Researcher: The target is a DUF1643 domain-containing protein from Alphaproteobacteria, and the binder is a 77-residue minibinder.

Target sequence: MGDAIISPCGTYRYRLDRPDVFGDFNTAVIMVNPSTADATNDDATIRKLIGFRDRKAWGNLIVGNLFAYRATDVRELATASDPVGPDNDYRLCEIFLDAQQVIFAWGPRSKLPKRLRERWREVDAIARKMHCHPMSIGSPAKDLQPCHPLMLPYTSELQPWPPAALAPEGDAQ

Starting design: MDFADVERGFKKLIREYRLAAMFDRTPENFEKILEKLEEIMEDLEDAEGGTDEEREELEDSMDELEKRAKSNLEELQ

In silico complex, binder last:
């Protein structure tokens, strides 16, 4: 049974759940922002994620986002007063607690308004503080960001993100 | 063989599928899963017990596993 956590005003989607008929294993996928999917309706991206889930046995699918603001065009985030959403970091913590596997899949930074391009660092920090070991679907993009799944072939394999050769070297900060 | 035995065999096969799909994706593993699934489907036809609703739910689940195993096999070939 599918479900979604949407703010009362409808502006934010903090969480989307798509249980698997065989599932007792939870995979979280963190995307850039929600589009049109809700408790019972899937969009093209969610259908693609379900395709990966069914083939790769990811189990129950939980979707979170860098920005909870619902928009079909990511450029609309530029004019939103609070694109992240007041509850999003709390909801991301809940998602990370529920998941046995965490996948980052938010895509290249260049599609975001300039002022929003560093948000991924905050979500990555939350995940690492919670001892998650993030994976990407296939190799990261040219800007080292984890690829969005929509155009990836189903043969793409999960790999640790960031790749070990590109992992942060110092912990001074 | 009764319906509960078929259900247990199918649950075991689901675990085998999950391990193959997650950790050992080879054509041989999905071919074996499809072969075992066919045997379980035959066992269900002969099994006693289970309501019509329970049987339909199991058949639907078996059809879904078949679809997923076939999709994996097609991608690996």
């Amino acid at each position: 049974m599918g479900d979604a956590i949407i703010s009362p005003c409808g502006t934010y989607r903090y969480r989307l759940d798509r249980p698997d008929v065989f599932g007792d294993f939870n995979t979280a996928v963190i995307m850039v922002n929600p589009s049109t999917a809700d408790a019972t309706n899937d969009d093209a991206t969610i259908r693609k994620l379900i395709g990966f889930r069914d083939r790769k046995a990811w189990g129950n699918l939980i979707v979170g986002n860098l920005f909870a603001y619902r928009a079909t065009d990511v450029r609309e985030l530029a004019t939103a007063s609070d694109p992240v959403g007041p509850d999003n970091d709390y909801r991301l913590c809940e998602i990370f607690l529920d998941a046995q596997q965490v996948i980052f899949a938010w895509g290249p930074r260049s599609k975001l308004p300039k002022r929003l391009r560093e948000r991924w660092r905050e979500v990555d920090a939350i995940a690492r503080k919670m001892h998650c070991h993030p994976m990407s679907i296939g190799s990261p993009a040219k800007d080292l960001q984890p690829c969005h799944p929509l155009m990836l072939p189903y043969t793409s394999e999960l790999q640790p993100w960031p790749p070990a050769a590109l992992a942060p070297e110092g912990d001074a900060q | 063989m009764d319906f509960a035995d078929v259900e247990r065999g199918f649950k075991k096969l689901i675990r085998e599928y999950r391990l193959a799909a997650m950790f050992d994706r080879t054509p041989e593993n999905f071919e074996k899963i499809l072969e075992k699934l066919e045997e379980i489907m035959e066992d269900l036809e002969d099994a006693e017990g289970g309501t019509d609703e329970e049987r339909e739910e199991l058949e639907d689940s078996m059809d879904e596993l078949e679809k997923r195993a076939k999709s994996n096999l097609e991608e690996l070939q």

How does it sit?

Modeller: Every structure and outcome here is computed from a predicted interface, and none is measured. The binder mainly uses helices 1 and 3. Its Phe10, Ile14, Glu64, Leu65 and Arg68 gather around Phe22 on a target loop, and its Arg18 and Arg68 pair with target aspartates. Further along helix 3, binder Asn72 and Glu75 meet target Arg55.

Researcher: What happens with aspartate in place of the binder's Asn72?

Modeller: That candidate ranks lower. Asn72 hydrogen-bonds to the backbone of target Arg55, and with aspartate the binder cannot be placed reliably. Aspartate lacks the amide's hydrogen-bond donor, which may be the problem.

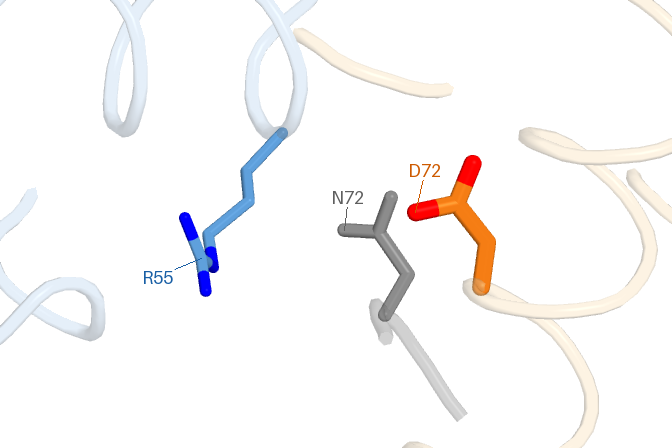
Aspartate in place of Asn72 beside target Arg55, with the old side chain gray, the new one orange and target residues blue. Throughout, dashed lines are the polar contacts of just the one model drawn; only those that persist from model to model count as bonds in the text.

Researcher: And leucine in place of Met22, on helix 1?

Modeller: It is a poorer predicted binder. Methionine rests against target Phe25, while the leucine version has no dependable pose. A shorter, branched side chain perhaps cannot reach as well.

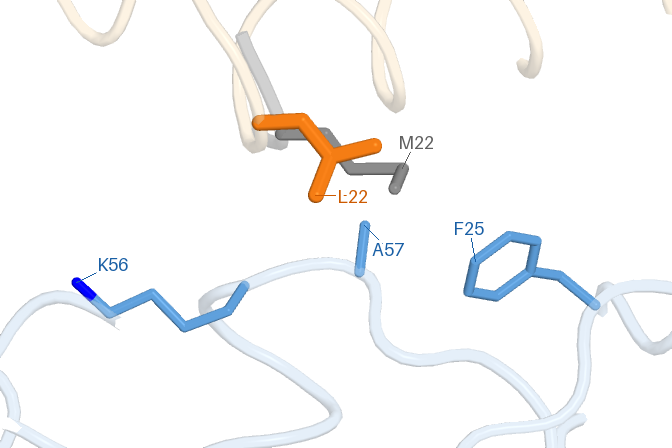
Leucine in place of Met22, with target Phe25, Lys56 and Ala57.

Researcher: Lysine in place of Tyr17, on the same helix?

Modeller: This is predicted to be harmful. The tyrosine hydrogen-bonds to the backbone of target Asp54, and with lysine the docking becomes uncertain. A flexible, charged chain may be a poor substitute for a ring here.

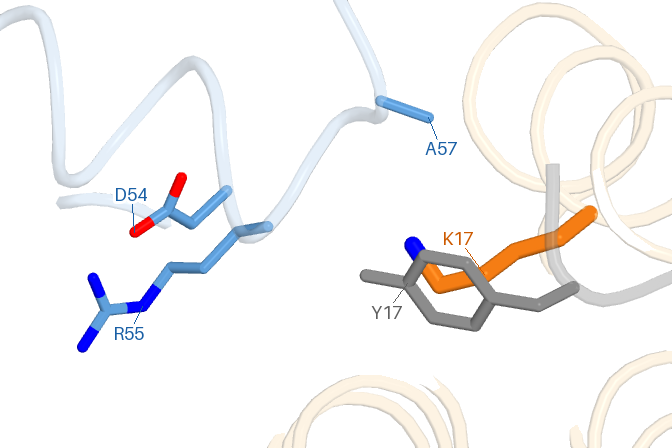
Lysine in place of Tyr17, with target Asp54, Arg55 and Ala57.

Researcher: What about serine in place of Ala21 together with arginine in place of Leu65?

Modeller: The pair ranks worse. Binder Ala21 only grazes target Arg55, Lys56 and Ala57, whereas Leu65 lies against target Phe22. No trustworthy arrangement emerges for the candidate. Putting a charge into that hydrophobic cluster could be costly, but the two effects cannot be separated.

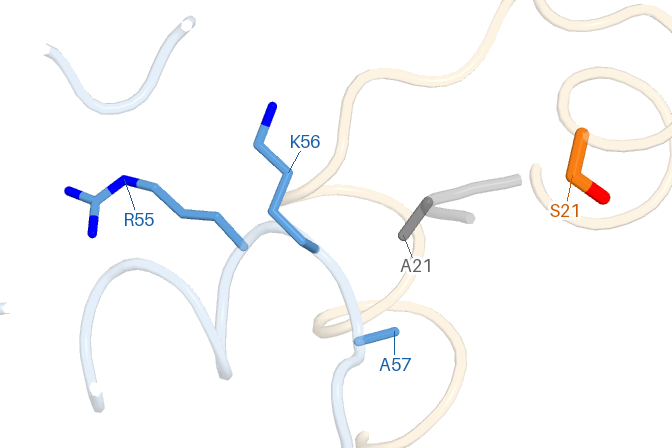
Serine in place of Ala21 near target Arg55, Lys56 and Ala57, with the variant laid onto the earlier design's pose.

Researcher: Histidine in place of Ile14?

Modeller: It is predicted to impair binding, so the starting design remains the best so far. Ile14 gives target Phe22 a nonpolar surface to lie on, and with histidine the model settles on no clear pose. The polar ring probably suits that spot less well.

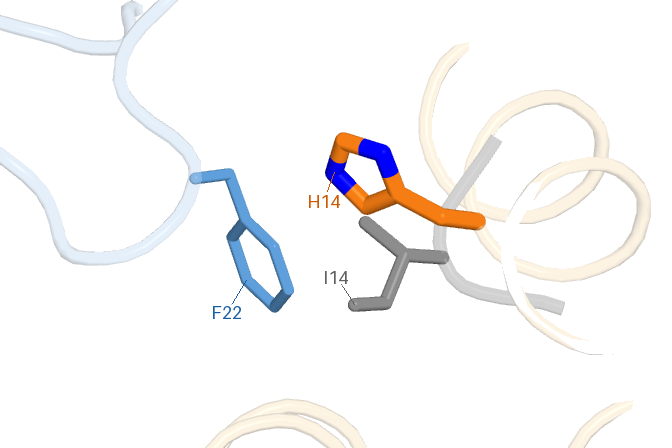
Histidine in place of Ile14, beside target Phe22.

Researcher: How does tryptophan in place of Tyr17 fare?

Modeller: It ranks higher and becomes the best design so far. The hydrogen bond to target Asp54 goes, but the larger ring packs against target Phe22 and Ala57. Binder Arg18 and Arg25 also gain hydrogen bonds to the backbone of target Ala57 and Arg55, respectively. Given the lysine result, aromatic packing seems more valuable here than the original hydrogen bond.

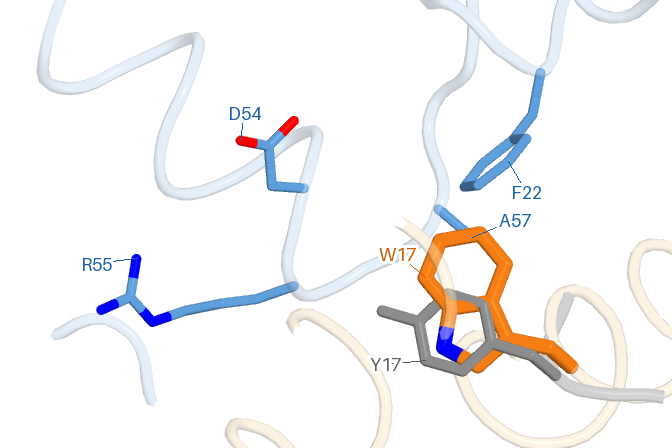
Tryptophan in place of Tyr17, with target Phe22, Asp54, Arg55 and Ala57.

Researcher: Keeping Trp17, what about valine in place of Ile14 and tyrosine in place of Arg68?

Modeller: That is a far poorer predicted binder. Both original residues touch target Phe22, and Arg68, on helix 3, also forms salt bridges with target Asp20 and Asp54. The candidate's placement is unresolved. Valine offers less surface and tyrosine has no positive charge, so either could contribute.

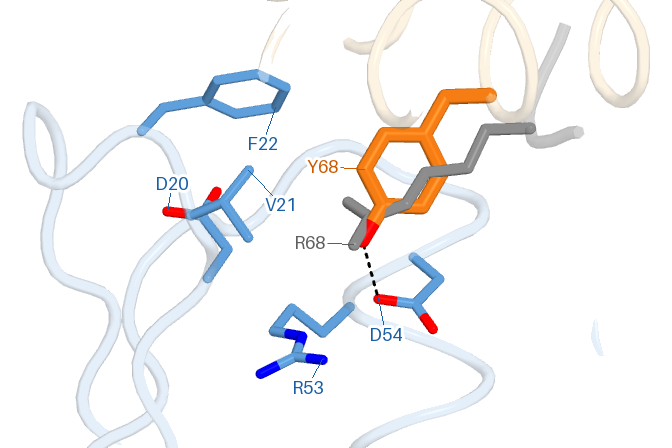
Tyrosine in place of Arg68, with target Asp20, Val21, Phe22, Arg53 and Asp54.

Researcher: Tyrosine in place of Arg25, with aspartate in place of Glu64?

Modeller: Together they rank lower. In the binder's loop, Arg25 hydrogen-bonds to the backbone of target Arg55, which tyrosine merely brushes. On helix 3, the shorter aspartate keeps target Phe22 but loses Val21. Binder Met22 also leaves target Phe25. These losses may outweigh new packing by binder Trp17 and Glu75, though neither mutation can be singled out.

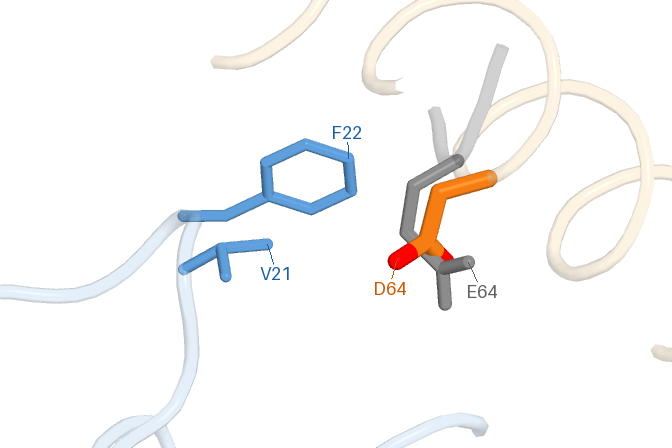
Aspartate in place of Glu64, with target Val21 and Phe22.

Researcher: Arginine in place of Met22?

Modeller: This ranks far better, and Arg22 joins Trp17 in the best design so far. Like methionine, it lies against target Phe25, but it adds a salt bridge to target Asp24, plus packing and a backbone hydrogen bond at target Ala57. Nearby, binder Arg18 and Arg25 give up backbone hydrogen bonds to target Ala57 and Arg55, and Arg25 pairs with target Glu157. The position appears to reward a long chain with a positive tip, which leucine lacks.

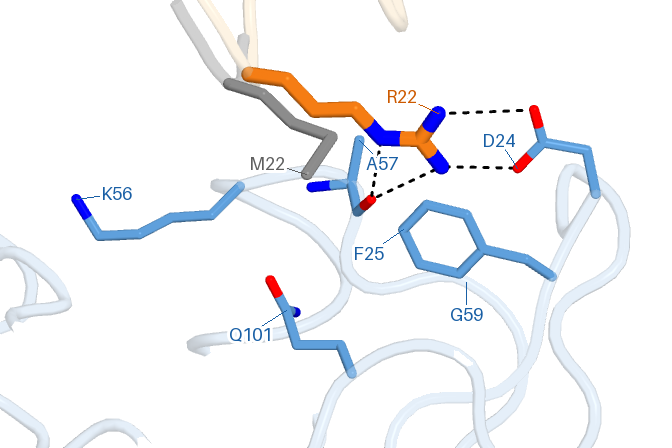
Arginine in place of Met22, with target Asp24, Phe25, Lys56 and Ala57 among the residues drawn.

Researcher: From there, histidine in place of Arg68?

Modeller: The candidate ranks far lower. Arginine bridges target Asp20 and Asp54 while packing on Phe22, and histidine yields no convincing complex. Being shorter and mostly neutral, it is unlikely to hold both acids. As a lone mutation, it shows how much the prediction depends on Arg68.

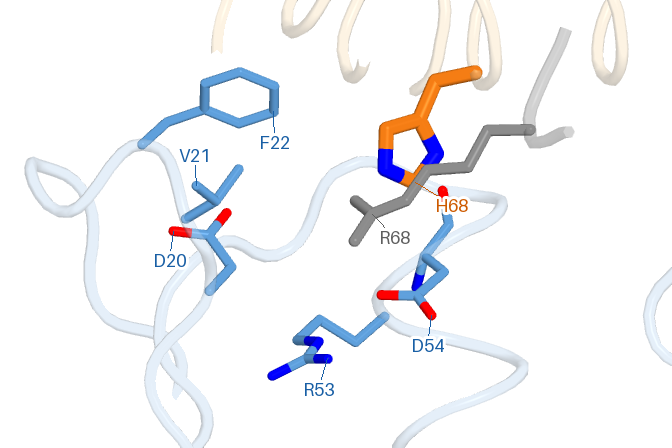
Histidine in place of Arg68, with target Asp20, Val21, Phe22, Arg53 and Asp54.

Researcher: What of glutamine in place of both Arg22 and Arg68?

Modeller: That is predicted to impair binding greatly. Binder Gln22 keeps the backbone hydrogen bond to target Ala57 but loses the Asp24 salt bridge and the packing. Gln68 makes only glancing contact with target Phe22 and Asp54. Binder Arg18 picks up a salt bridge to target Asp20, which apparently cannot make up for removing two positive charges.

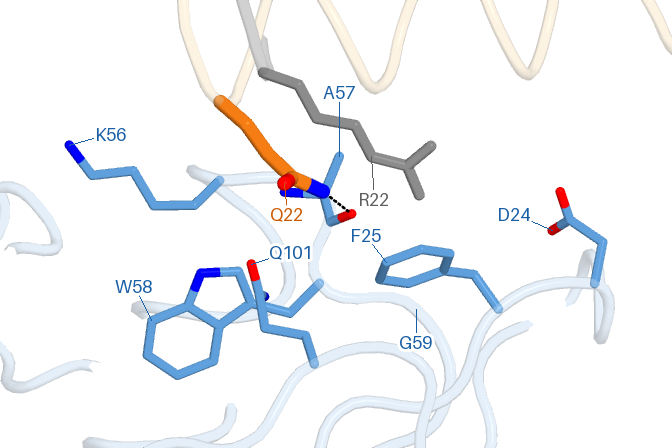
Glutamine in place of Arg22, with target Asp24, Phe25, Lys56 and Ala57 among the residues drawn.

Researcher: Tyrosine in place of Arg18, plus glutamine in place of Arg25?

Modeller: The result is a much poorer predicted binder. Tyrosine packs on target Phe22 and Ala57, but lacks Arg18's salt bridge to Asp24 and hydrogen bond to the Phe22 backbone. Glutamine drops the pairing with target Glu157. Binder Arg22 loses its own Asp24 salt bridge too, so the pair seems to unsettle the surrounding polar network.

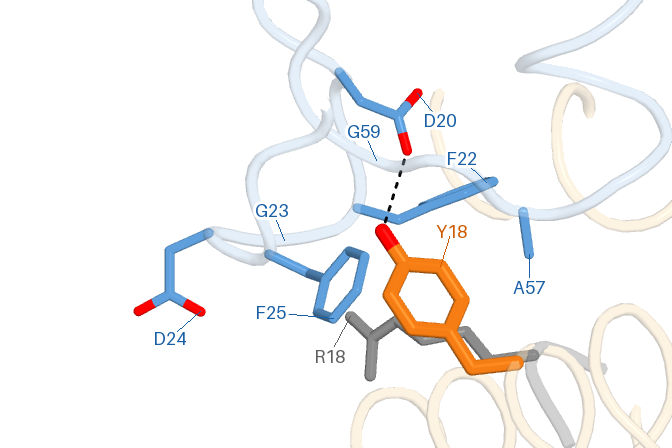
Tyrosine in place of Arg18, with target Phe22, Asp24 and Ala57 among the residues drawn.

Researcher: And arginine in place of Glu75, near the end of helix 3?

Modeller: It ranks worse. In the best design so far, Glu75 rests on target Thr155. Arginine lies against target Tyr154 instead and brings its positive charge close to target Arg55, so repulsion is a plausible cause.

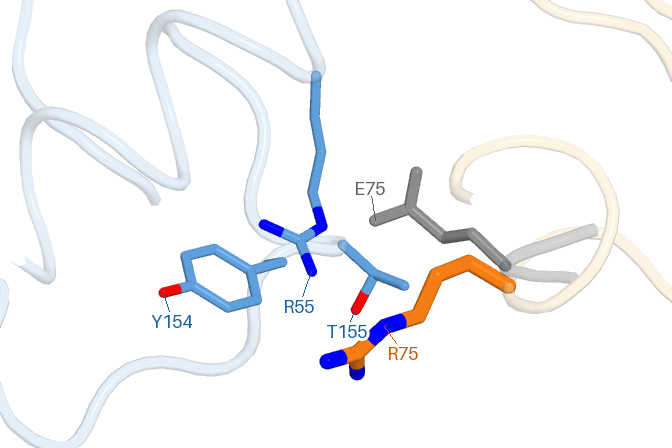
Arginine in place of Glu75, with target Arg55, Tyr154 and Thr155.

Researcher: Leucine in place of Asp2?

Modeller: This is predicted to be harmless, ranking about the same, and is not carried forward. The position is in a loop at the binder's N-terminus, where neither side chain keeps contact with the target.

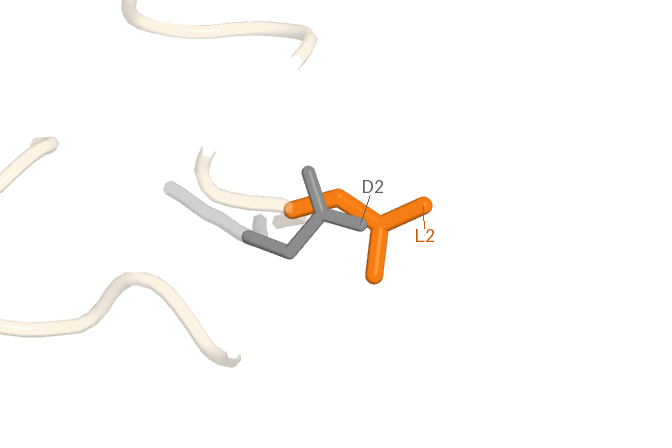
Leucine in place of Asp2, with no target residue near enough to draw.

Researcher: Proline in place of Arg68?

Modeller: The candidate ranks far worse. Proline only skims target Asp54, both salt bridges vanish, and binder Trp17 comes away from target Phe22. Proline may also distort helix 3, but the lost positive charge is what every replacement here has in common.

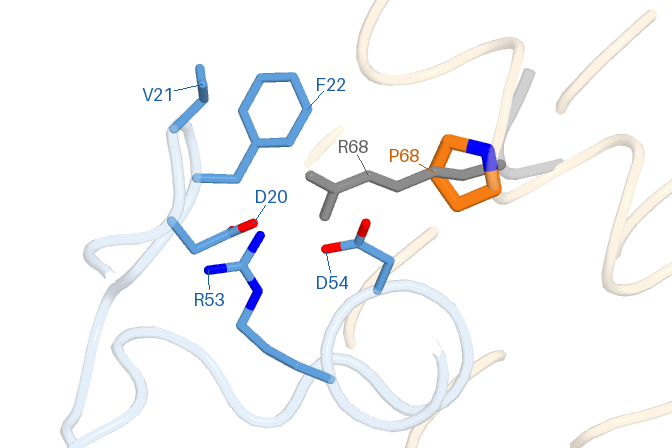
Proline in place of Arg68, with target Asp20, Val21, Phe22, Arg53 and Asp54.

Researcher: How about leucine in place of Glu59 and isoleucine in place of Ser71, both on helix 3?

Modeller: The pair is predicted to improve binding, and both enter the best design so far. Position 59 stays clear of the target either way. Ser71 has no lasting contact, but isoleucine packs against target Arg55, as binder Glu75 now does. Binder Arg25 trades target Glu157 for the Arg55 backbone. Covering the nonpolar stem of Arg55 is a plausible gain, though no candidate tests Ile71 alone.

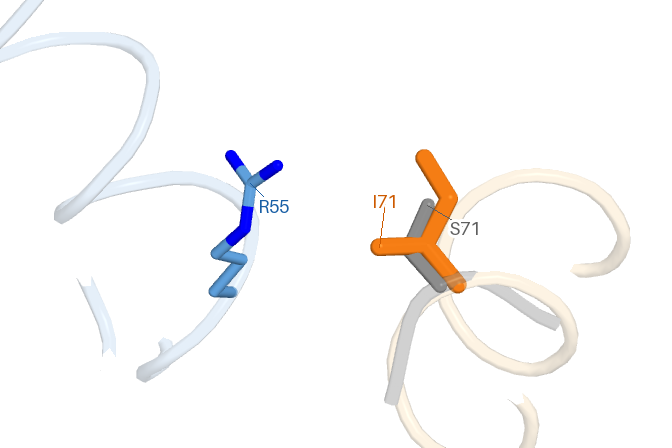
Isoleucine in place of Ser71, beside target Arg55.

Researcher: On that design, serine in place of Arg18?

Modeller: It ranks lower. Arg18 hydrogen-bonds to the backbone of target Phe22, pairs with Asp24 and packs on Ala57, while serine hardly reaches Ala57. Binder Trp17 also loses contact with target Phe22. Both length and charge seem to matter, consistent with the tyrosine candidate.

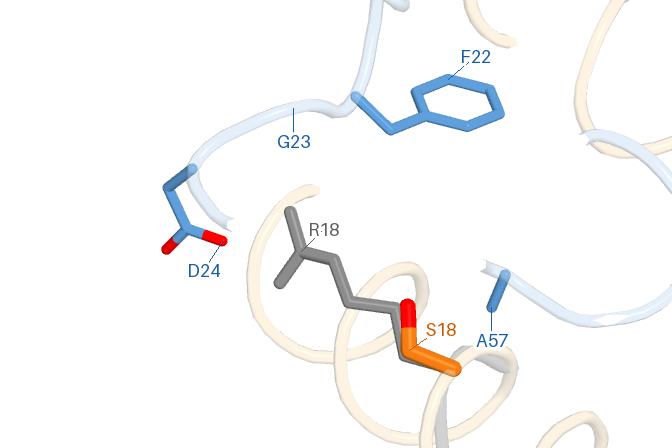
Serine in place of Arg18, with target Phe22, Gly23, Asp24 and Ala57.

Researcher: Which design is best overall?

Modeller: The one carrying Trp17, Arg22, Leu59 and Ile71. It ranks far higher than the start, and its interface is predicted with confidence.

Final design: MDFADVERGFKKLIREWRLAARFDRTPENFEKILEKLEEIMEDLEDAEGGTDEEREELLDSMDELEKRAKINLEELQ

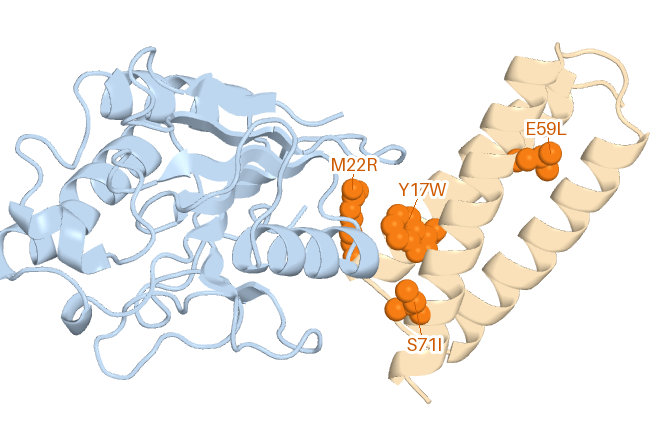
The whole final complex, with the target pale blue, the binder pale orange and side chains that differ from the start as orange spheres.

Researcher: So what does this target want from a binder?

Modeller: The predictions favor hydrophobic cover for target Phe22, supplied by binder Phe10, Ile14, Leu65 and a large aromatic ring at 17. They also favor long, positive side chains facing the target's acids: binder Arg68 for Asp20 and Asp54, and binder Arg18 and Arg22 for Asp24. Around target Arg55, the favored set is binder Asn72 and Arg25 hydrogen-bonding to its backbone, Glu75 pairing with its charge, and probably Ile71 against its stem.

They disfavor replacing the arginines that meet those aspartates, with the clearest evidence at binder position 68. They also argue against polar substitutes at 14 and 17, leucine at 22, aspartate at 72, and a positive charge at 75 beside target Arg55.